The target is a DUF538 family protein from a flowering plant (Magnoliopsida).

Target sequence: MKMATALLEEFGLPLGLLPLAEVIEVGFVRATGYMWITQRKKVEHRFKMVSKQVSYDAEITGYVKAKCIKKLKGVKAKELMLWPPVNEITVDHPPTGKIHFKSLAGVTKTFPVEAFAAGQ

The site centers on strand residues E25 to V29, Y34, W36, E59 and Y63, together with the loop from R30 to T32. It extends to a helix bearing M3, A6, L7 and E10, and to an edge around K65, A66 and H93.

The binder is an antibody Fv, starting from: VH: QVQLVQSGAEVKKPGSSVKVSCKASGGNFRRDNIHWVRQAPGQGLEWMGIIIVARDKPYYNQRFKGRVTITADESTSTAYMELSSLRSEDTAVYYCAREESEVGSPVDMDVWGQGTLVTVSS VL: DIVMTQTPLSLSVTPGQPASISCRSSQSLDEDDGSSSVHWYLQKPGQSPQLLIYEVSNRFSGVPDRFSGSGSGTDFTLKISRVEAEDVGVYYCMQYSYGSVTFGQGTKLEIK

Here is the predicted structure of the unmutated complex.
Amino acid sequence: MKMATALLEEFGLPLGLLPLAEVIEVGFVRATGYMWITQRKKVEHRFKMVSKQVSYDAEITGYVKAKCIKKLKGVKAKELMLWPPVNEITVDHPPTGKIHFKSLAGVTKTFPVEAFAAGQ
Amino acid sequence: QVQLVQSGAEVKKPGSSVKVSCKASGGNFRRDNIHWVRQAPGQGLEWMGIIIVARDKPYYNQRFKGRVTITADESTSTAYMELSSLRSEDTAVYYCAREESEVGSPVDMDVWGQGTLVTVSS
Amino acid sequence: DIVMTQTPLSLSVTPGQPASISCRSSQSLDEDDGSSSVHWYLQKPGQSPQLLIYEVSNRFSGVPDRFSGSGSGTDFTLKISRVEAEDVGVYYCMQYSYGSVTFGQGTKLEIK
Repeated sequence: MKMATALLEEFGLPLGLLPLAEVIEVGFVRATGYMWITQRKKVEHRFKMVSKQVSYDAEITGYVKAKCIKKLKGVKAKELMLWPPVNEITVDHPPTGKIHFKSLAGVTKTFPVEAFAAGQ
Repeated sequence: QVQLVQSGAEVKKPGSSVKVSCKASGGNFRRDNIHWVRQAPGQGLEWMGIIIVARDKPYYNQRFKGRVTITADESTSTAYMELSSLRSEDTAVYYCAREESEVGSPVDMDVWGQGTLVTVSS
Repeated sequence: DIVMTQTPLSLSVTPGQPASISCRSSQSLDEDDGSSSVHWYLQKPGQSPQLLIYEVSNRFSGVPDRFSGSGSGTDFTLKISRVEAEDVGVYYCMQYSYGSVTFGQGTKLEIK
């Protein structure tokens, strides 16, 4: 939990972006940007400000760089009756107050960064 | 205190393969990432690749064109580097070096093995 | 691939005098937070490399304060304020941005 938050903070990502429960392991490799997070079980979370449900698998992987996670696995965002996988999350640089979620199919959804602050 | 101890020197013929071991002690091997770096006589350091032990996930320098295989065995706390299709220009000292998978730690390759000389000659 | 080019490749210094080693990358290594993924290593004669400076300017544990690092973008410098006999060896810069690891060619430091 604290180590997952430390990862987000280091790379300028919203601290509430990964509202995980019982985190077992967090790892990060600077030479490649590869990260992994394992938690005891799948978590679903609703981000109130934007009324979006997101699911977080027991195993989450991706490649982290400043304000960005690419090749993300283990995160899905509910759209209607479906749960398309999230492939990429990007915070604008320079800052615009916006964060972007790109699905594996290439569809991008944009939200206020505040919707993903700690405690949201 | 982490220590890395490598296997002994080897003399090999062109076209053969060599497998160098790197045994870790004094730490948590699953939390280590093991780099492999070589140094030809009188030359500089050349990065060969890395193994992420916790994920069993290797990354390779493309310059070796698939000749390198890096593996790890958690049960023995040992990483391996195998180089195939050896040539005389592969004569070098081969080092392992560790990086800890700690979030927020910017330190890399802070502990090195003693090196393993591999001589390729006919 | 990012290429790291060191200058000079060889340096002969009178004890007590300063030394400066330059490392240039083929593309910018700056991160958004102003940090760069550049380390400096020393390989003393007959030994394995050892870490001196991490992330441009931070001295590793046990490294004397006569060693300092600086730089940004494509240009990075290691300085030794007063060279001592124990500083003899080959100095390497290293980068690990963009999913790869690259060393400079090395700078051999000798005592005059």

Numbering is sequential along each chain. Binder residues always carry VH or VL, and residues without a chain label belong to the target. Initially, CDR-H1 meets E25 and V26, CDR-H2 covers Y34 and W36, CDR-H3 reaches the helix and R30, and VL rests against the loop and the edge. Every structure here, and every gain, loss or tie, is estimated by computation rather than measured. Each step modifies the best design so far, called the reference.

## Step 1: VH R31Y and VH R55Y

Combining VH R31Y with VH R55Y is predicted to weaken binding. In the reference, VH R31 hydrogen-bonds to the V26 backbone, while VH R55 lies against Y34 and W36, hydrogen-bonds to Y34 and forms a salt bridge with E59. Tyrosine cannot replace that charge, but the variant has no reliable modelled pose, and neither substitution can be blamed alone. Both are dropped.

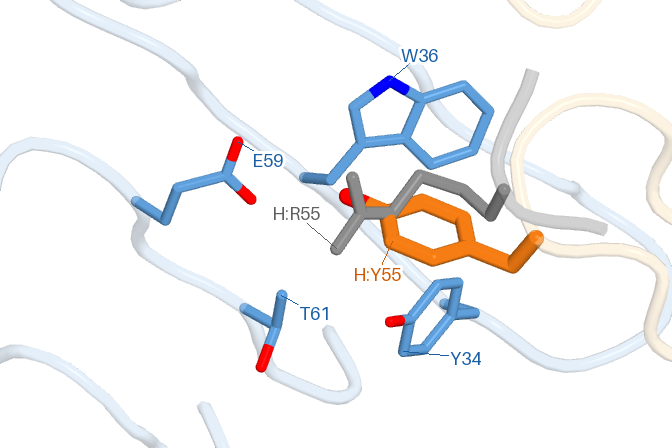
VH R55Y beside target Y34, W36, E59 and T61, with the old side chain gray, the new one orange and target residues blue. Dashes in these pictures mark polar contacts in a single prediction; the discussion ignores those that don't recur across predictions.

## Step 2: VH R31K

VH R31K underperforms in silico. Lysine keeps the positive charge but lacks arginine's branched, planar hydrogen-bonding group, which may matter for reaching the V26 backbone. The model cannot place this variant with confidence, so that reading is tentative. Arginine stays.

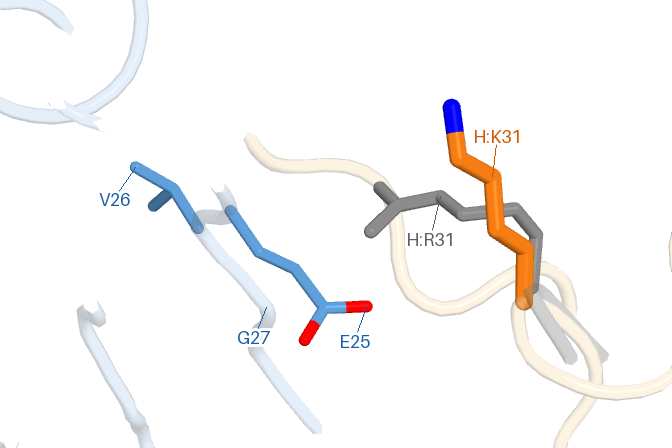
VH R31K near target E25, V26 and G27.

## Step 3: VH R31H and VL D32S

Predicted affinity is lower with VH R31H and VL D32S, and neither is kept. Histidine is shorter than the arginine that bonds to V26, and serine offers less surface than the aspartate resting on A66 and H93. No dependable structure shows what replaces these contacts. The result fits a preference for VH R31, though the VL substitution may contribute.

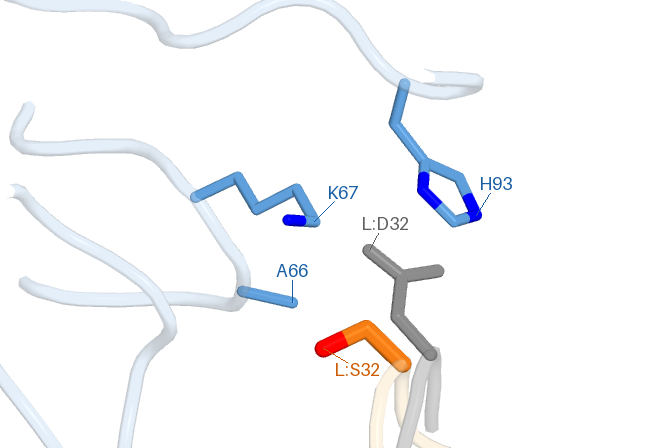
VL D32S beside target A66, K67 and H93.

## Step 4: VH G104F

With VH G104F, the Fv is less likely to bind, by the model, so the reference stands. The glycine backbone in CDR-H3 hydrogen-bonds to E10 on the helix. A rigid aromatic ring may be hard to accommodate beside that charged residue, but the variant's placement is too uncertain to show a cause.

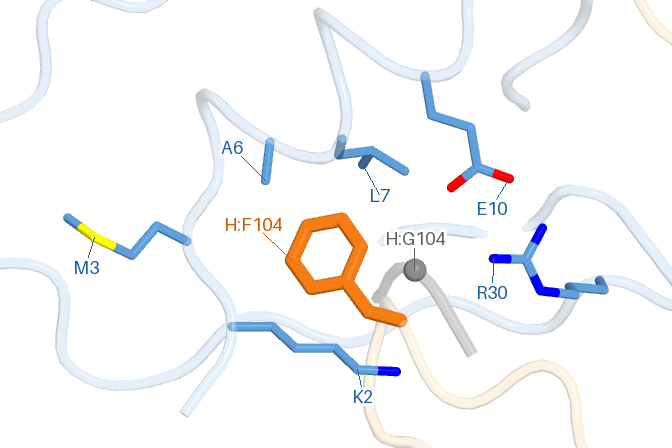
VH G104F with target M3, A6, L7, E10 and R30.

## Step 5: VH R30W and VL S100G

The pair VH R30W and VL S100G underperforms in silico and is set aside. VH R30 forms a salt bridge with E25, which neutral tryptophan cannot do, whereas VL S100 only grazes A31. Loss of the charge pair is a plausible cause, although glycine could also loosen CDR-L3. The model finds no trustworthy pose for the variant.

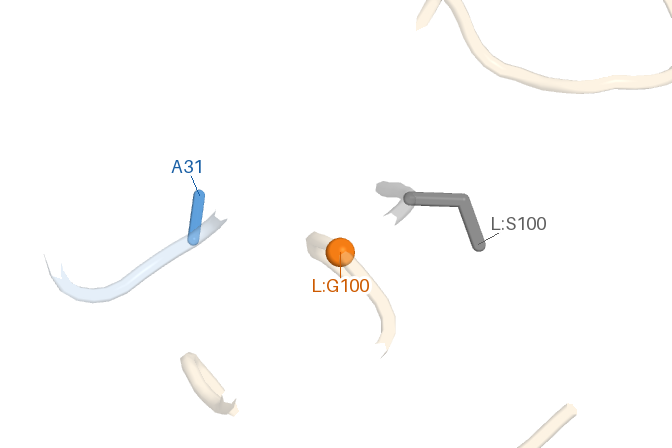
VL S100G next to target A31.

## Step 6: VH N33V

VH N33V is predicted to strengthen binding greatly, and this variant becomes the reference. Asparagine makes only marginal contact with F28 and V29, while valine packs against V29. A small nonpolar side chain probably suits this hydrophobic spot better than an amide, which needs hydrogen-bond partners when buried.

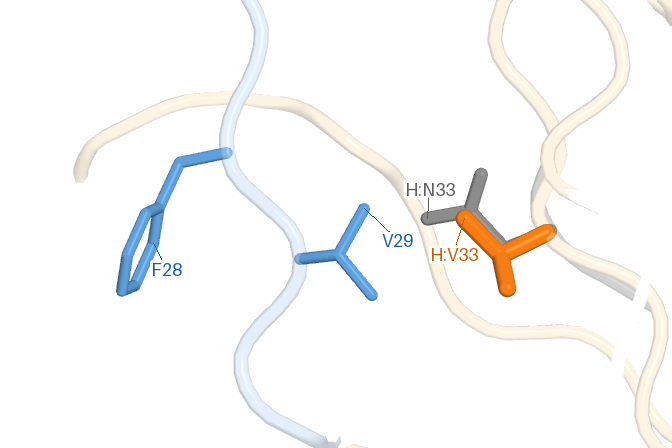
VH N33V beside target F28 and V29.

## Step 7: VL Y96N

VL Y96N lowers predicted affinity and is not retained. Tyrosine packs against R30, but the smaller asparagine just brushes R30 and A31. The hydrogen bonds from VH E99 and VH S105 to R30 also disappear, and VL D33 comes near the like-charged E10. A new contact between VH E102 and M3 apparently does not compensate. In this background, the ring may help hold the binder around the target loop.

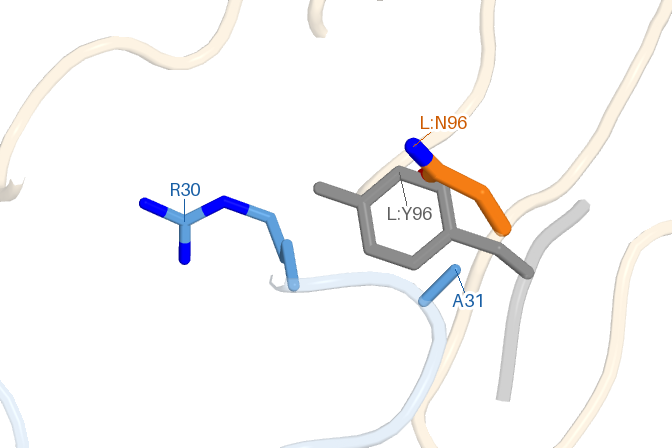
VL Y96N with target R30 and A31.

## Step 8: VH E99P and VL S100Y

Together, VH E99P and VL S100Y are predicted to weaken binding sharply, and both are discarded. The hydrogen bond from VH E99 to the R30 backbone and the slight contact of VL S100 with A31 give way to residues with no stable target contact. VH S101 also loses its backbone bond to F28 and its packing on W36, and VH V103 leaves A6. Proline may distort CDR-H3, though its effect is not separated from the tyrosine's.

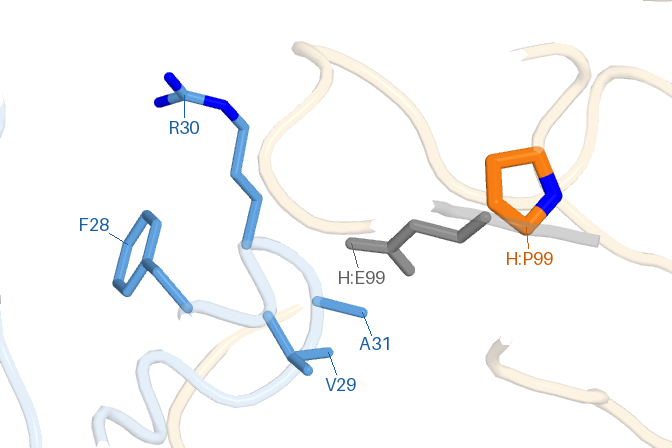
VH E99P near target F28, V29, R30 and A31.

## Step 9: VH H35I

VH H35I underperforms by a wide margin in silico. Histidine scarcely reaches A31, and isoleucine has no consistent contact, so direct packing explains little. However, VH E99 loses its bond to the R30 backbone, suggesting that the histidine helps position that neighbor. The reference keeps VH H35.

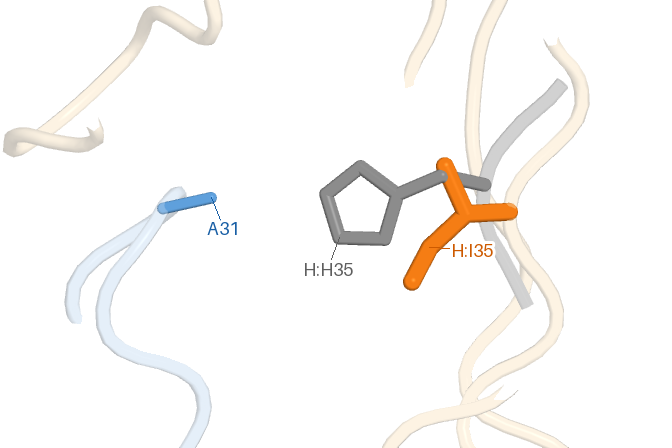
VH H35I near target A31.

## Step 10: VH A54Y and VH R55W

Predicted affinity is far lower with VH A54Y and VH R55W, so neither carries forward. Both original residues pack against W36, and the arginine also engages Y34 and E59. Two large rings may crowd this aromatic surface while giving up the salt bridge. With no reliable pose and no single substitution to compare, their shares remain unknown.

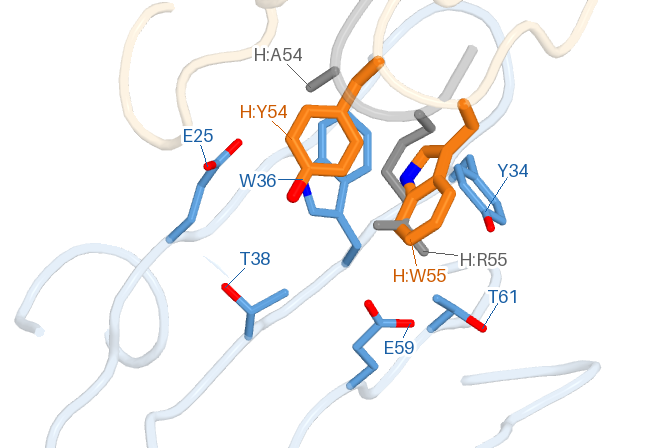
VH A54Y and VH R55W among target E25, Y34, W36 and E59.

## Step 11: VH S101N

By the model, VH S101N makes the Fv much less likely to bind. Asparagine keeps serine's contact with W36 but loses the backbone-to-backbone hydrogen bond with F28. The bonds from VH R31 to V26 and from VH E99 and VH S105 to R30 go too. VH Y59 gains contact with Y34, while VL D33 approaches the similarly charged E10. Such scattered changes suggest a shift in how the loops sit. Serine remains.

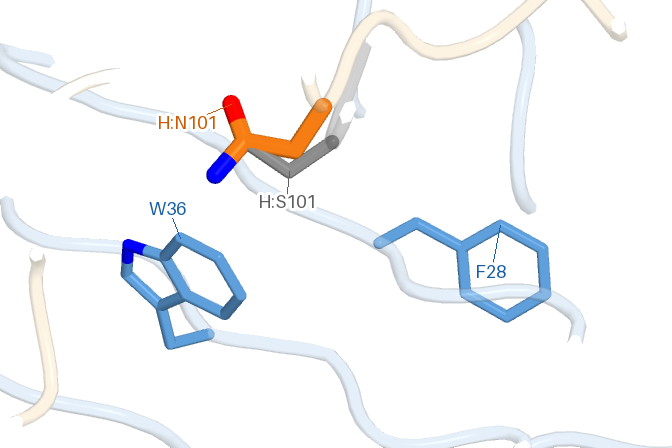
VH S101N beside target F28 and W36.

## Step 12: VH S101V

VH S101V leaves predicted affinity about the same. Valine preserves the F28 backbone bond and the W36 contact and adds packing on G27, while VL S35 gains contact with K65. Compared with asparagine, this suggests that preserving the backbone pairing matters more here than side-chain polarity. The extra contacts bring no clear benefit, and the reference is unchanged.

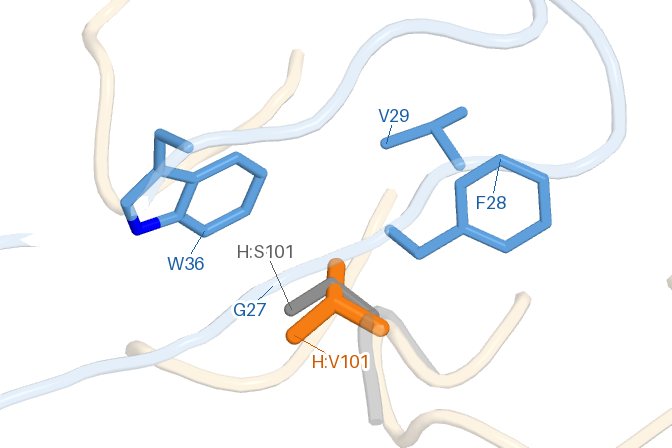
VH S101V with target G27, F28, V29 and W36.

## Step 13: VH P106R

VH P106R outperforms the reference in silico and is carried forward. Proline has only a glancing contact with R30, and arginine is similarly peripheral to E10 and R30. These contacts do not explain the gain. Attraction toward E10 and release of proline's backbone constraint are both possible.

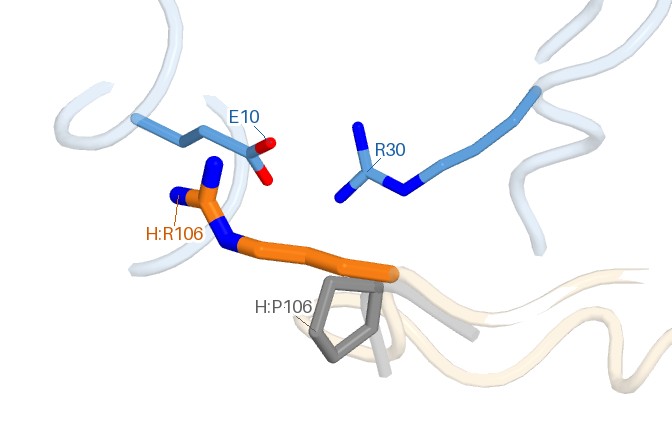
VH P106R near target E10 and R30.

## Step 14: VH G104R and VH D108L

Adding VH G104R and VH D108L is predicted to strengthen binding, and both enter the reference. The glycine, by now only skimming E10 and R30, becomes an arginine that packs on M3. The aspartate, which hardly meets A31, becomes a leucine lying against R30 and A31. VH E99 gains packing on V29 and the VH V103 backbone bonds to R30, although VL D33 loses a backbone bond with A66. Better nonpolar coverage may account for the gain, but neither substitution is tested alone.

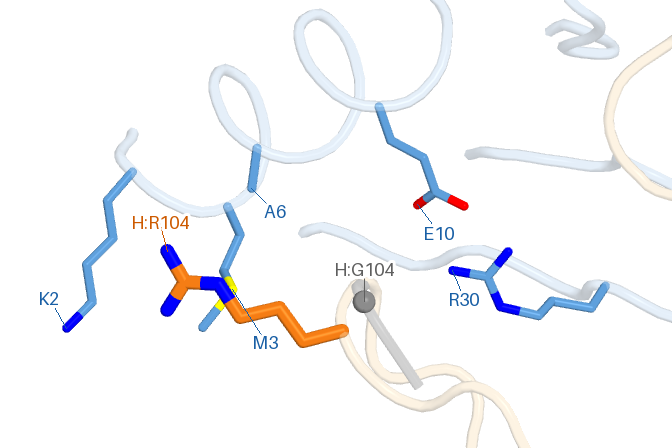
VH G104R with target K2, M3, A6, E10 and R30.

## Step 15: VL S35E and VL Y96N

The variant with VL S35E and VL Y96N performs about as well as the reference in silico and is not adopted. Serine lightly touches F11, R30 and V64, whereas glutamate finds no lasting partner. Asparagine exchanges tyrosine's packing on R30 and A31 for a hydrogen bond to the R30 backbone. At A31, VL V101 gains contact and VL G99 loses its backbone bond. The contrast with step 7 could reflect the new hydrogen bond, the altered CDR-H3 or the accompanying glutamate.

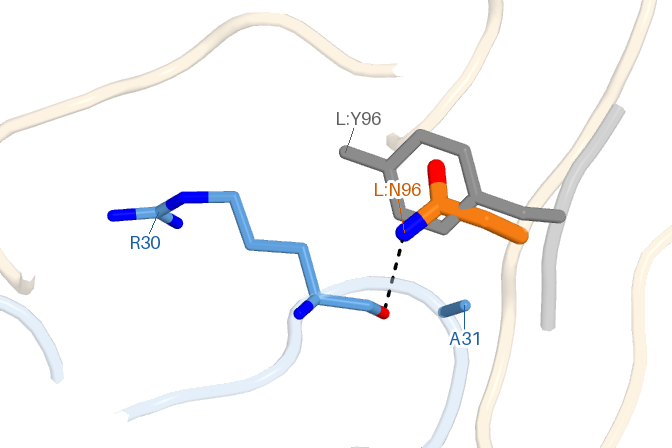
VL Y96N beside target R30 and A31.

## Step 16: VL Y98H

With VL Y98H, binding is about equally likely, by the model. Tyrosine rests against K65, while histidine makes no persistent contact, and the VL G99 backbone bond to A31 is lost. As in step 15, that bond appears dispensable. The reference retains tyrosine.

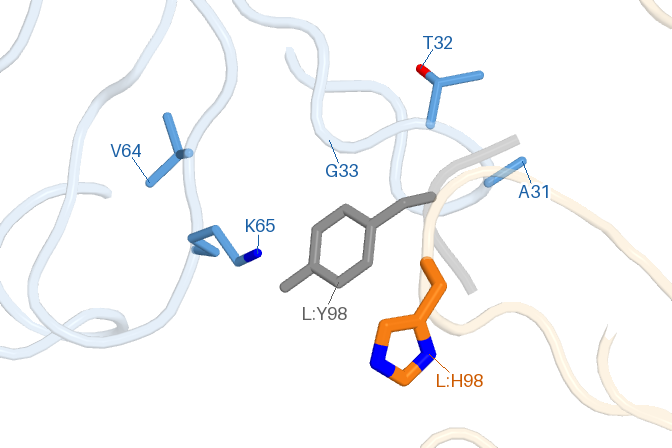
VL Y98H near target A31, T32, G33, V64 and K65.

## The resulting design and the target's preferences

The best design is the one from step 14, carrying VH N33V, VH G104R, VH P106R and VH D108L. Its predicted affinity is far higher than that of the start, and its interface is modelled with confidence.

Final sequence: VH: QVQLVQSGAEVKKPGSSVKVSCKASGGNFRRDVIHWVRQAPGQGLEWMGIIIVARDKPYYNQRFKGRVTITADESTSTAYMELSSLRSEDTAVYYCAREESEVRSRVLMDVWGQGTLVTVSS VL: DIVMTQTPLSLSVTPGQPASISCRSSQSLDEDDGSSSVHWYLQKPGQSPQLLIYEVSNRFSGVPDRFSGSGSGTDFTLKISRVEAEDVGVYYCMQYSYGSVTFGQGTKLEIK

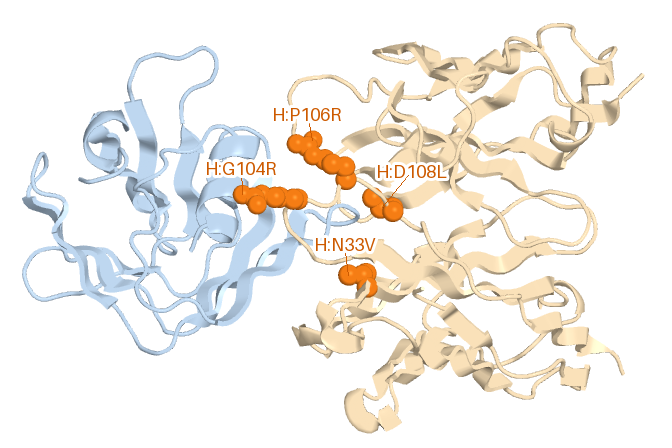
The whole final complex, with the target pale blue, the binder pale orange and the side chains that differ from the start as orange spheres.

Along the target's strands, the predictions favor arginines facing acidic residues. In the final model, VH R30 and VH R31 pair with E25, and VH R55 with E59. Nearby, they favor compact nonpolar side chains: VH V33 on V29, VH A54 on W36, and VH I52 across V29, Y34 and W36. Of these, the valine has the clearest support. VH K57 on Y34 and VH Y59 on T32 and Y63 complete this surface, though they, like VH I52, are untested.

In CDR-H3, the model favors serine or valine at VH position 101, preserving the backbone bond to F28, and VH E99 bonded to the R30 backbone, apparently supported by VH H35. VH V103 covers the helix, and VH R104 on M3 and VH L108 on the loop are favored as a pair. VH R106 forms a salt bridge with E10 in the final model, despite lying close to the positive R30. VL appears more forgiving around K65, while tyrosine remains the safer choice at VL position 96.

The predictions argue against replacing VH R31, even with lysine, and against isoleucine at VH position 35, asparagine at VH position 101 and phenylalanine at VH position 104. On the evidence of paired substitutions only, they also disfavor proline at VH position 99 and bulky aromatics at VH positions 30, 54 and 55.